The surface this nanobody covers on the Caulobacteraceae toxin CcdB spans a short helical stretch, several strands and the loops beside them. It mixes hydrophobic side chains with charged ones and exposed backbone.

Target sequence: MGDASRTHRPVRHLWRRPPQLVIRQFDIIENPSPRSRQIAPYLVLVQSHLYDEGPTAVVAPLLDMPEPARVTRVSLSVQFDGKPYLLMLSELGSVERRTLGRSLGSLRDREDDIRRALDRLFTGF

Starting nanobody: QLQLVESGGGLVQAGGSMRLSCAASRNIINMILGWHRQAPGKQRELVAKILYELTNYADSVKGRFTISRDNTKNTVYLQMNSLKVEDTAVYYCAALSLNSLSIYWGQGTQVTVSS

This is the structural model for those sequences.
Amino acid sequence: MGDASRTHRPVRHLWRRPPQLVIRQFDIIENPSPRSRQIAPYLVLVQSHLYDEGPTAVVAPLLDMPEPARVTRVSLSVQFDGKPYLLMLSELGSVERRTLGRSLGSLRDREDDIRRALDRLFTGF
Amino acid sequence: QLQLVESGGGLVQAGGSMRLSCAASRNIINMILGWHRQAPGKQRELVAKILYELTNYADSVKGRFTISRDNTKNTVYLQMNSLKVEDTAVYYCAALSLNSLSIYWGQGTQVTVSS
Repeated sequence: MGDASRTHRPVRHLWRRPPQLVIRQFDIIENPSPRSRQIAPYLVLVQSHLYDEGPTAVVAPLLDMPEPARVTRVSLSVQFDGKPYLLMLSELGSVERRTLGRSLGSLRDREDDIRRALDRLFTGF
Repeated sequence: QLQLVESGGGLVQAGGSMRLSCAASRNIINMILGWHRQAPGKQRELVAKILYELTNYADSVKGRFTISRDNTKNTVYLQMNSLKVEDTAVYYCAALSLNSLSIYWGQGTQVTVSS
């Protein structure tokens, strides 16, 4: 016979909690300094997540240099937002974690290249 | 610490050329150097930047402006050709230390392009 259902539609299971605001190793973040951002637009977090409880994070600059960069053993050409950038692994800096915004993307697909370059930077090989 | 002093600005007719210089008080080899400009009532904008031999230019100046450096003189230059009235601005030299992300600015030099 007829089925007269009263539908109380459950709220679909939303991702109700905001995403974790934790910045992960190899994430791309906007340079938090407005004064230098036009020159060095992005930073890449190179510090392991095992040390993400501290007040600072180790980063490398990601530069929008349009020609293929001088490729050194400690810098990498990478793609971001469909454009080539130069990751300057020889130019590590330290920034306060509280100034870092959300992740804009990740270079995790280049992890092996980044790790090899950092290894060369610190060991000479 | 690092001081930057611009020179070379002034009045020039449209279609003309001018070269700006920026002398640094110490070694700038491992810094990104740049030129910015600010027209009246507008925000300061990047014009050109250089790291070693790598350069980047604003679209509005590509093909007309050339940034260069002389590391032996701790000096960065901006050669401006085919100048237009819209290039009128105060031009600022900047240096960015990549490892500390500290930025240093000059006091600026006025460039005025008359028609």

Every structure and binding effect described here is computed rather than measured. Residues are numbered sequentially along each chain, not by an antibody scheme. Each candidate mutates the best nanobody so far, called the working design, and is compared with it.

## Candidate 1: Lys49

Can I order Lys49 to Arg without worrying about losing binding?

Result: No, predicted binding drops sharply. In CDR2, Lys49 forms a salt bridge with target Asp64, hydrogen-bonds to the backbone of target Gln38 and Ile39, and lies against Ile39 and Met65. Arginine keeps the charge but yields no reliable complex, perhaps because its broader tip fits poorly.

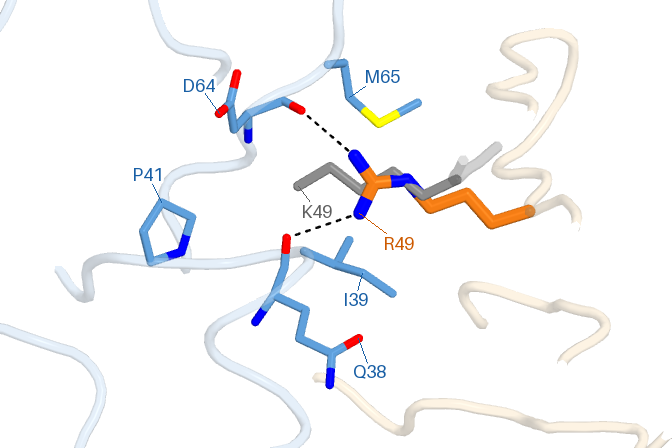
Lys49 to Arg near target Gln38, Ile39, Asp64 and Met65, with the old side chain gray, the new one orange and target residues blue. Dashes in these pictures mark polar contacts in a single prediction; some don't hold up in repeat predictions, and the text doesn't count them.

## Candidate 2: Thr55

Does Thr55 to Ala damage binding?

Result: It does; modelled binding suffers badly, and no convincing bound arrangement emerges. Thr55 in CDR2 only grazes target Met65 and Pro66, so its contacts don't explain the loss.

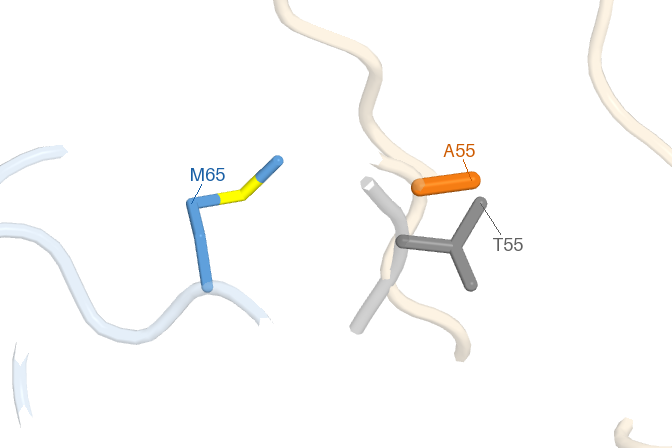
Thr55 to Ala beside target Met65.

## Candidate 3: Ile32

Does Ile32 to Val give stronger binding than the working design?

Result: Yes, stronger binding is predicted, and Val32 is kept. This CDR1 residue, now one carbon smaller, still rests on target Ile39 but no longer reaches Leu63. It may simply fit more comfortably.

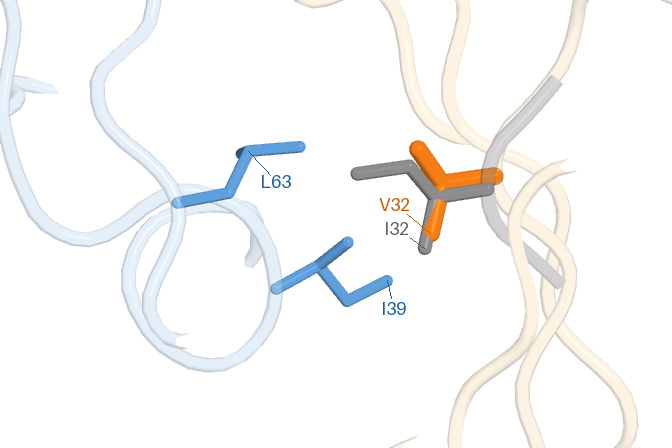
Ile32 to Val with target Ile39 and Leu63.

## Candidate 4: Lys49

Where does Lys49 to His belong: stronger binder, weaker binder or no change?

Result: Weaker binder, by prediction. Histidine still touches target Ile39 and Met65, but its backbone hydrogen bond moves from Ile39 to Asp64. The salt bridge disappears, as expected for a shorter, mostly neutral side chain. Binder His36 and Arg44 also lose hydrogen bonds to target Gln38.

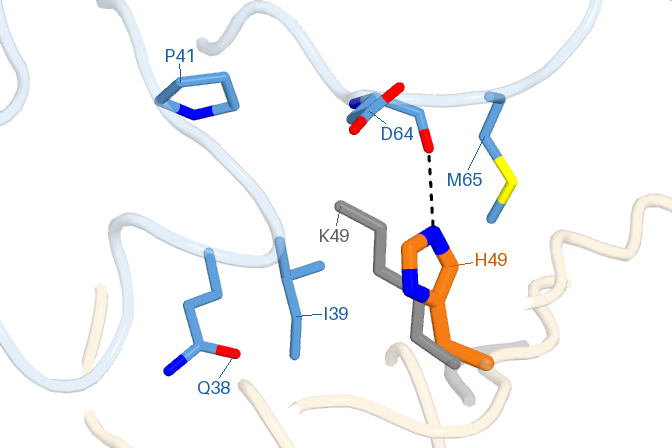
Lys49 to His among target Gln38, Ile39, Asp64 and Met65.

## Candidate 5: Asn30 and Glu53

Can I order Asn30 to Gly with Glu53 to Thr without losing binding?

Result: Yes, binding is expected to improve, and both carry forward. Position 30 in CDR1 has no lasting target contact before or after. In CDR2, Glu53 brushes target Ala69 and Arg70, while threonine makes no steady contact. These contacts don't explain the gain, and neither mutation can be credited alone.

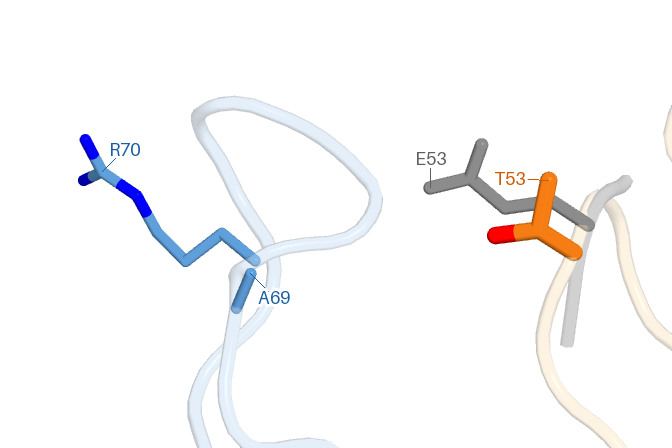
Glu53 to Thr near target Ala69 and Arg70.

## Candidate 6: Ser97

Does Ser97 to Gln harm binding?

Result: It doesn't; computed binding improves, and Gln97 joins the working design. Neither residue holds a target contact at this CDR3 position, so the benefit may be indirect, perhaps through loop shape.

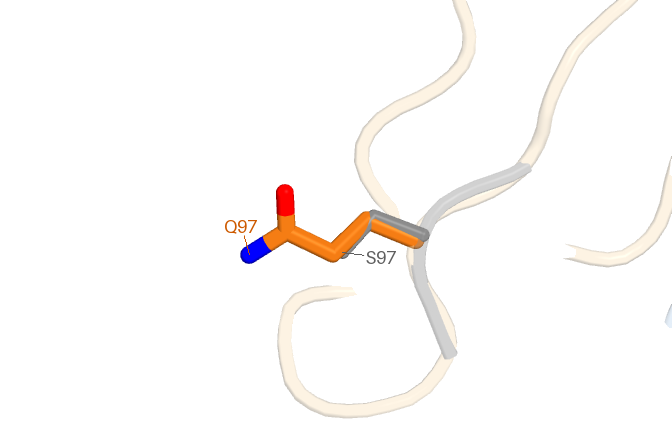
Ser97 to Gln, with no target residue close enough to draw.

## Candidate 7: Leu96 and Leu98

Do Leu96 to Arg and Leu98 to Phe together strengthen binding?

Result: No, predicted binding weakens greatly, leaving no trustworthy complex. In CDR3, Leu96 sits against target Ser36, Ile39 and Ala40, and Leu98 against target Pro61, Leu63 and Glu91. A buried charge, a bulky ring or both could upset this largely nonpolar patch.

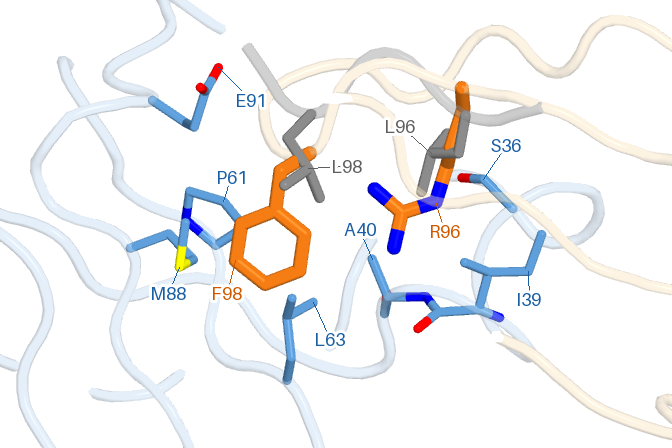
Leu96 to Arg and Leu98 to Phe, laid onto the earlier design's pose, near target Ser36, Ile39, Pro61 and Leu63.

## Candidate 8: Gln97

Does Gln97 to Asn count as stronger, weaker or unchanged?

Result: Weaker, in the model. Asparagine offers the same amide on a shorter stem, so reach may matter, but neither residue has a steady target contact to account for it.

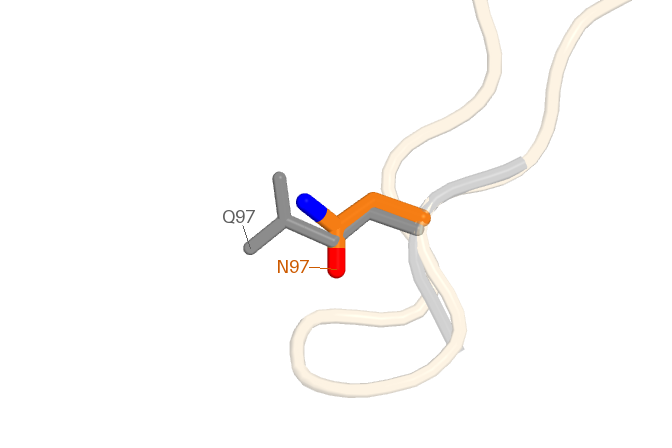
Gln97 to Asn, with no target residue in drawing range.

## Candidate 9: Asn56 and Asn99

Is it safe to order Asn56 to Pro with Asn99 to Thr?

Result: No, binding is predicted to fall steeply. Proline touches target Met65 and Pro66 but has no donor to replace Asn56's hydrogen bond to the target Asp64 backbone. Position 99 stays against target Glu91. Despite new contacts nearby, binder Leu46 lets go of target Gln38, and Lys49 no longer leans on target Ile39. Proline is a plausible culprit, though it isn't tested alone.

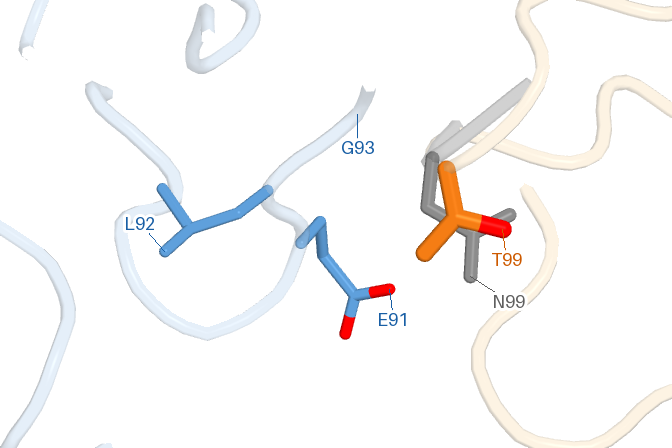
Asn99 to Thr beside target Glu91, Leu92 and Gly93.

## Candidate 10: Thr55

Does Thr55 to Ala damage binding in the current working design?

Result: It doesn't; predicted binding is about the same, and the working design keeps Thr55. Both residues merely skim target Met65 and Pro66. The same mutation is very costly in the starting nanobody, which suggests its effect depends on the surrounding sequence.

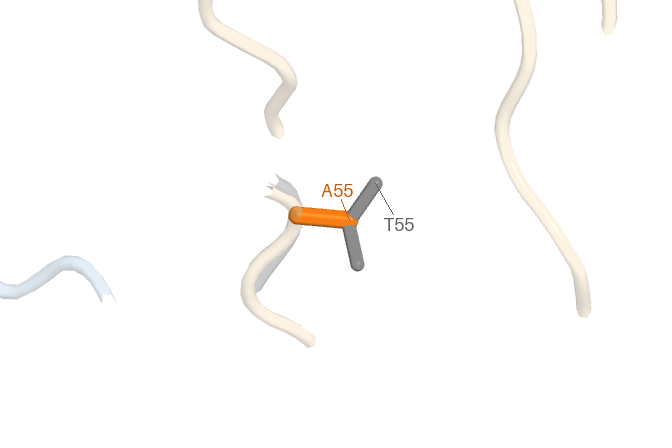
Thr55 to Ala, with no target residue near enough to show.

## Candidate 11: Lys49 and Asn99

Does Lys49 to Gln plus Asn99 to Tyr beat the working design?

Result: No, modelled binding is far weaker. Neutral glutamine touches target Met65 and bonds to the Asp64 backbone, but loses the salt bridge and the Ile39 contacts. Tyrosine stays on target Glu91, while binder Leu46 and Leu96 part from target Gln38 and Ser36, respectively. Losing lysine probably contributes, given the other replacements at 49.

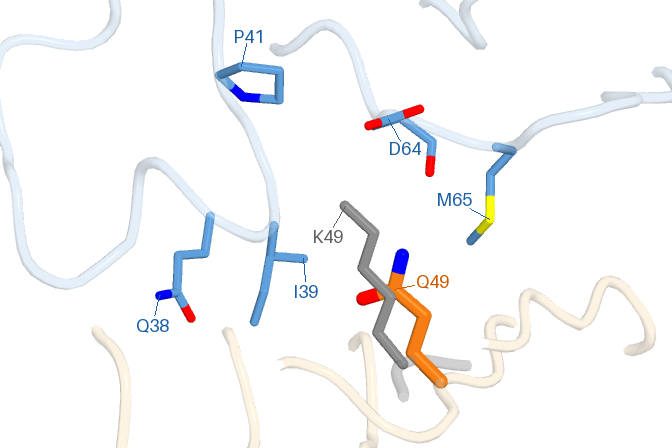
Lys49 to Gln among target Gln38, Ile39, Asp64 and Met65.

## Candidate 12: Leu96

Which bin takes Leu96 to Met: stronger, weaker or no change?

Result: Weaker predicted binding. Methionine meets the same target residues, Ser36, Ile39 and Ala40, though binder Leu54 loses target Val71. Branched leucine may fill this spot better than a flexible chain.

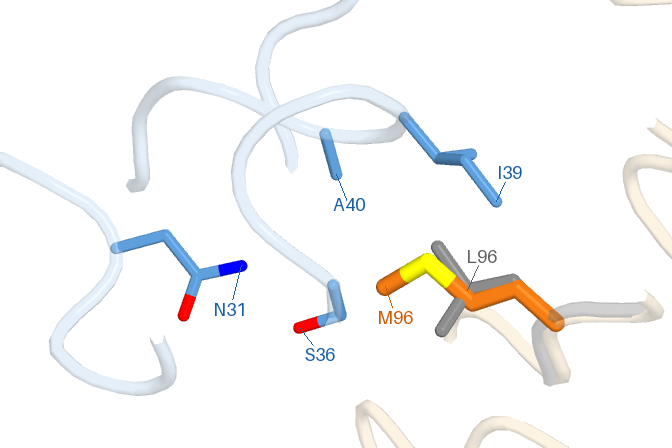
Leu96 to Met with target Asn31, Ser36, Ile39 and Ala40.

## Candidate 13: Leu54 and Asn99

Can I order Leu54 to Arg with Asn99 to Ser and keep binding intact?

Result: No, binding is expected to drop. Arginine retains target Met65, reaches Leu86 and gains a salt bridge to Glu67, but both it and binder Tyr52 lose target Val71. Serine only brushes target Glu91 and its neighbors. The new charge pair apparently cannot offset the combined losses.

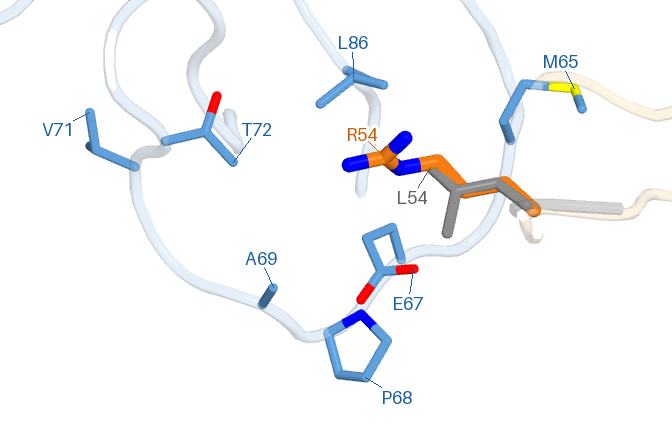
Leu54 to Arg near target Met65, Glu67, Val71 and Leu86.

## Candidate 14: Tyr52 and Leu98

Does Tyr52 to Phe with Leu98 to Ile hurt binding?

Result: It does; computed binding suffers severely. Phenylalanine keeps target Val71, and isoleucine keeps leucine's partners while adding target Met88. Farther away, binder His36 loses target Ile39 and Leu46 loses target Gln38. The missing hydroxyl or the altered branching may shift how the nanobody sits.

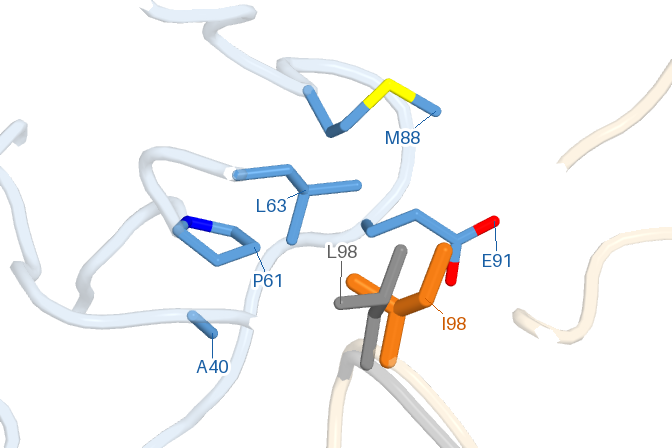
Leu98 to Ile among target Pro61, Leu63, Met88 and Glu91.

## Candidate 15: Ile103

Does Ile103 to Arg bring stronger binding?

Result: No, predicted binding weakens sharply. This CDR3 position still lies against target Arg35, now pairing two positive charges. Binder His36 and Leu46 lose their hydrogen bonds to target Gln38, while new contacts form at target Asp64 and Thr72. Repulsion may be tilting the nanobody off the helix.

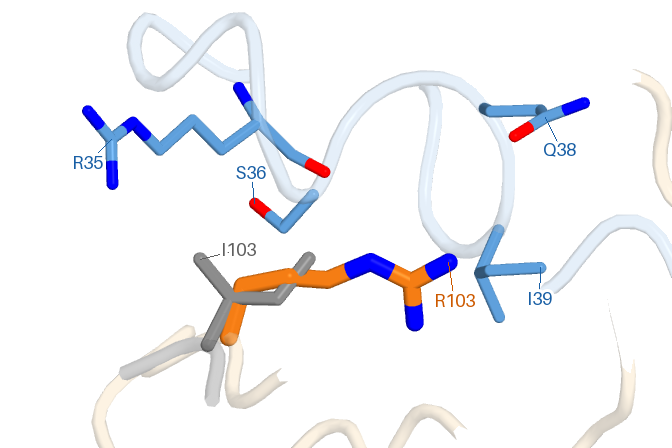
Ile103 to Arg beside target Arg35, Ser36, Gln38 and Ile39.

## Candidate 16: Leu101

Is Leu101 to Pro a stronger binder, a weaker one or no different?

Result: A far weaker binder is predicted, with no dependable placement on the target. Leu101 rests on target Leu43. Proline is shorter and restricts the backbone, so it could both remove that contact and distort CDR3.

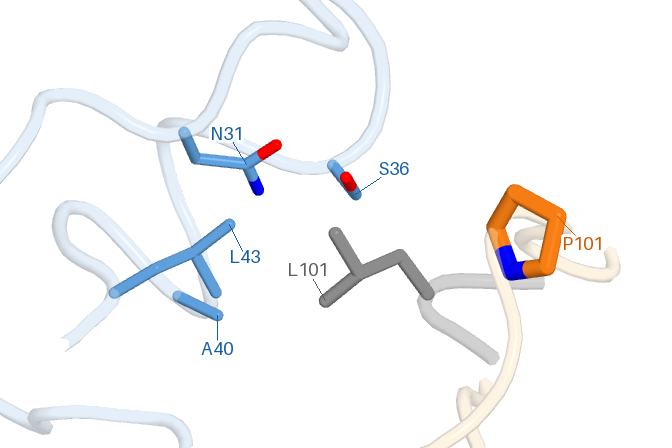
Leu101 to Pro, laid onto the earlier design's pose, near target Asn31, Ser36, Ala40 and Leu43.

## Candidate 17: Leu54

Can I order Leu54 to Phe without risking binding?

Result: No, modelled binding declines. The ring keeps target Met65 but trades Val71 for Glu67 and Leu86, and binder Tyr52 also loses Val71. Arginine shows the same pattern, suggesting that larger side chains sit poorly against this target loop.

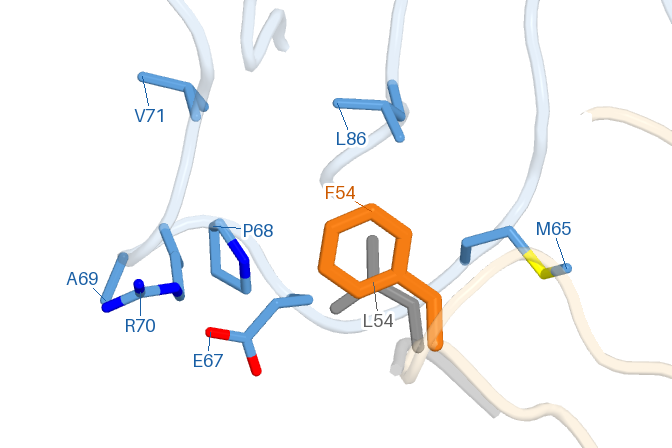
Leu54 to Phe near target Met65, Glu67, Val71 and Leu86.

## What this target wants

The best design is candidate 6, which carries Asn30 to Gly, Ile32 to Val, Glu53 to Thr and Ser97 to Gln. It is predicted to bind far better than the start, with a confidently modelled interface.

Final nanobody: QLQLVESGGGLVQAGGSMRLSCAASRNIIGMVLGWHRQAPGKQRELVAKILYTLTNYADSVKGRFTISRDNTKNTVYLQMNSLKVEDTAVYYCAALQLNSLSIYWGQGTQVTVSS

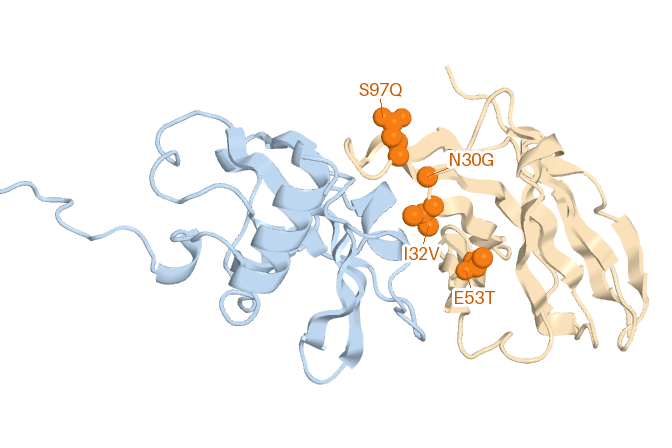
The final complex, with the target pale blue, the binder pale orange and side chains that differ from the start as orange spheres.

The predictions favor a precise polar core. Binder Lys49 links target Ile39 and Asp64, Asn56 bonds to the target Asp64 backbone, and framework His36, Arg44 and Leu46 hold target Gln38.

Around that core they favor modest hydrophobic side chains: Val32 and Leu96 on target Ile39, Leu98 on target Pro61 and Leu63, Leu101 on target Leu43, and Ile103 along target Arg35. Leu54 and Tyr52 together cover target Val71. Away from direct contact, the preference is for Gln97 and the pairing of Gly30 with Thr53.

The predictions argue against replacing Lys49, enlarging Leu54, putting proline at 101 or facing target Arg35 with a positive charge. Even conservative swaps deserve caution, since several keep their local contacts yet lose others elsewhere in the modelled interface.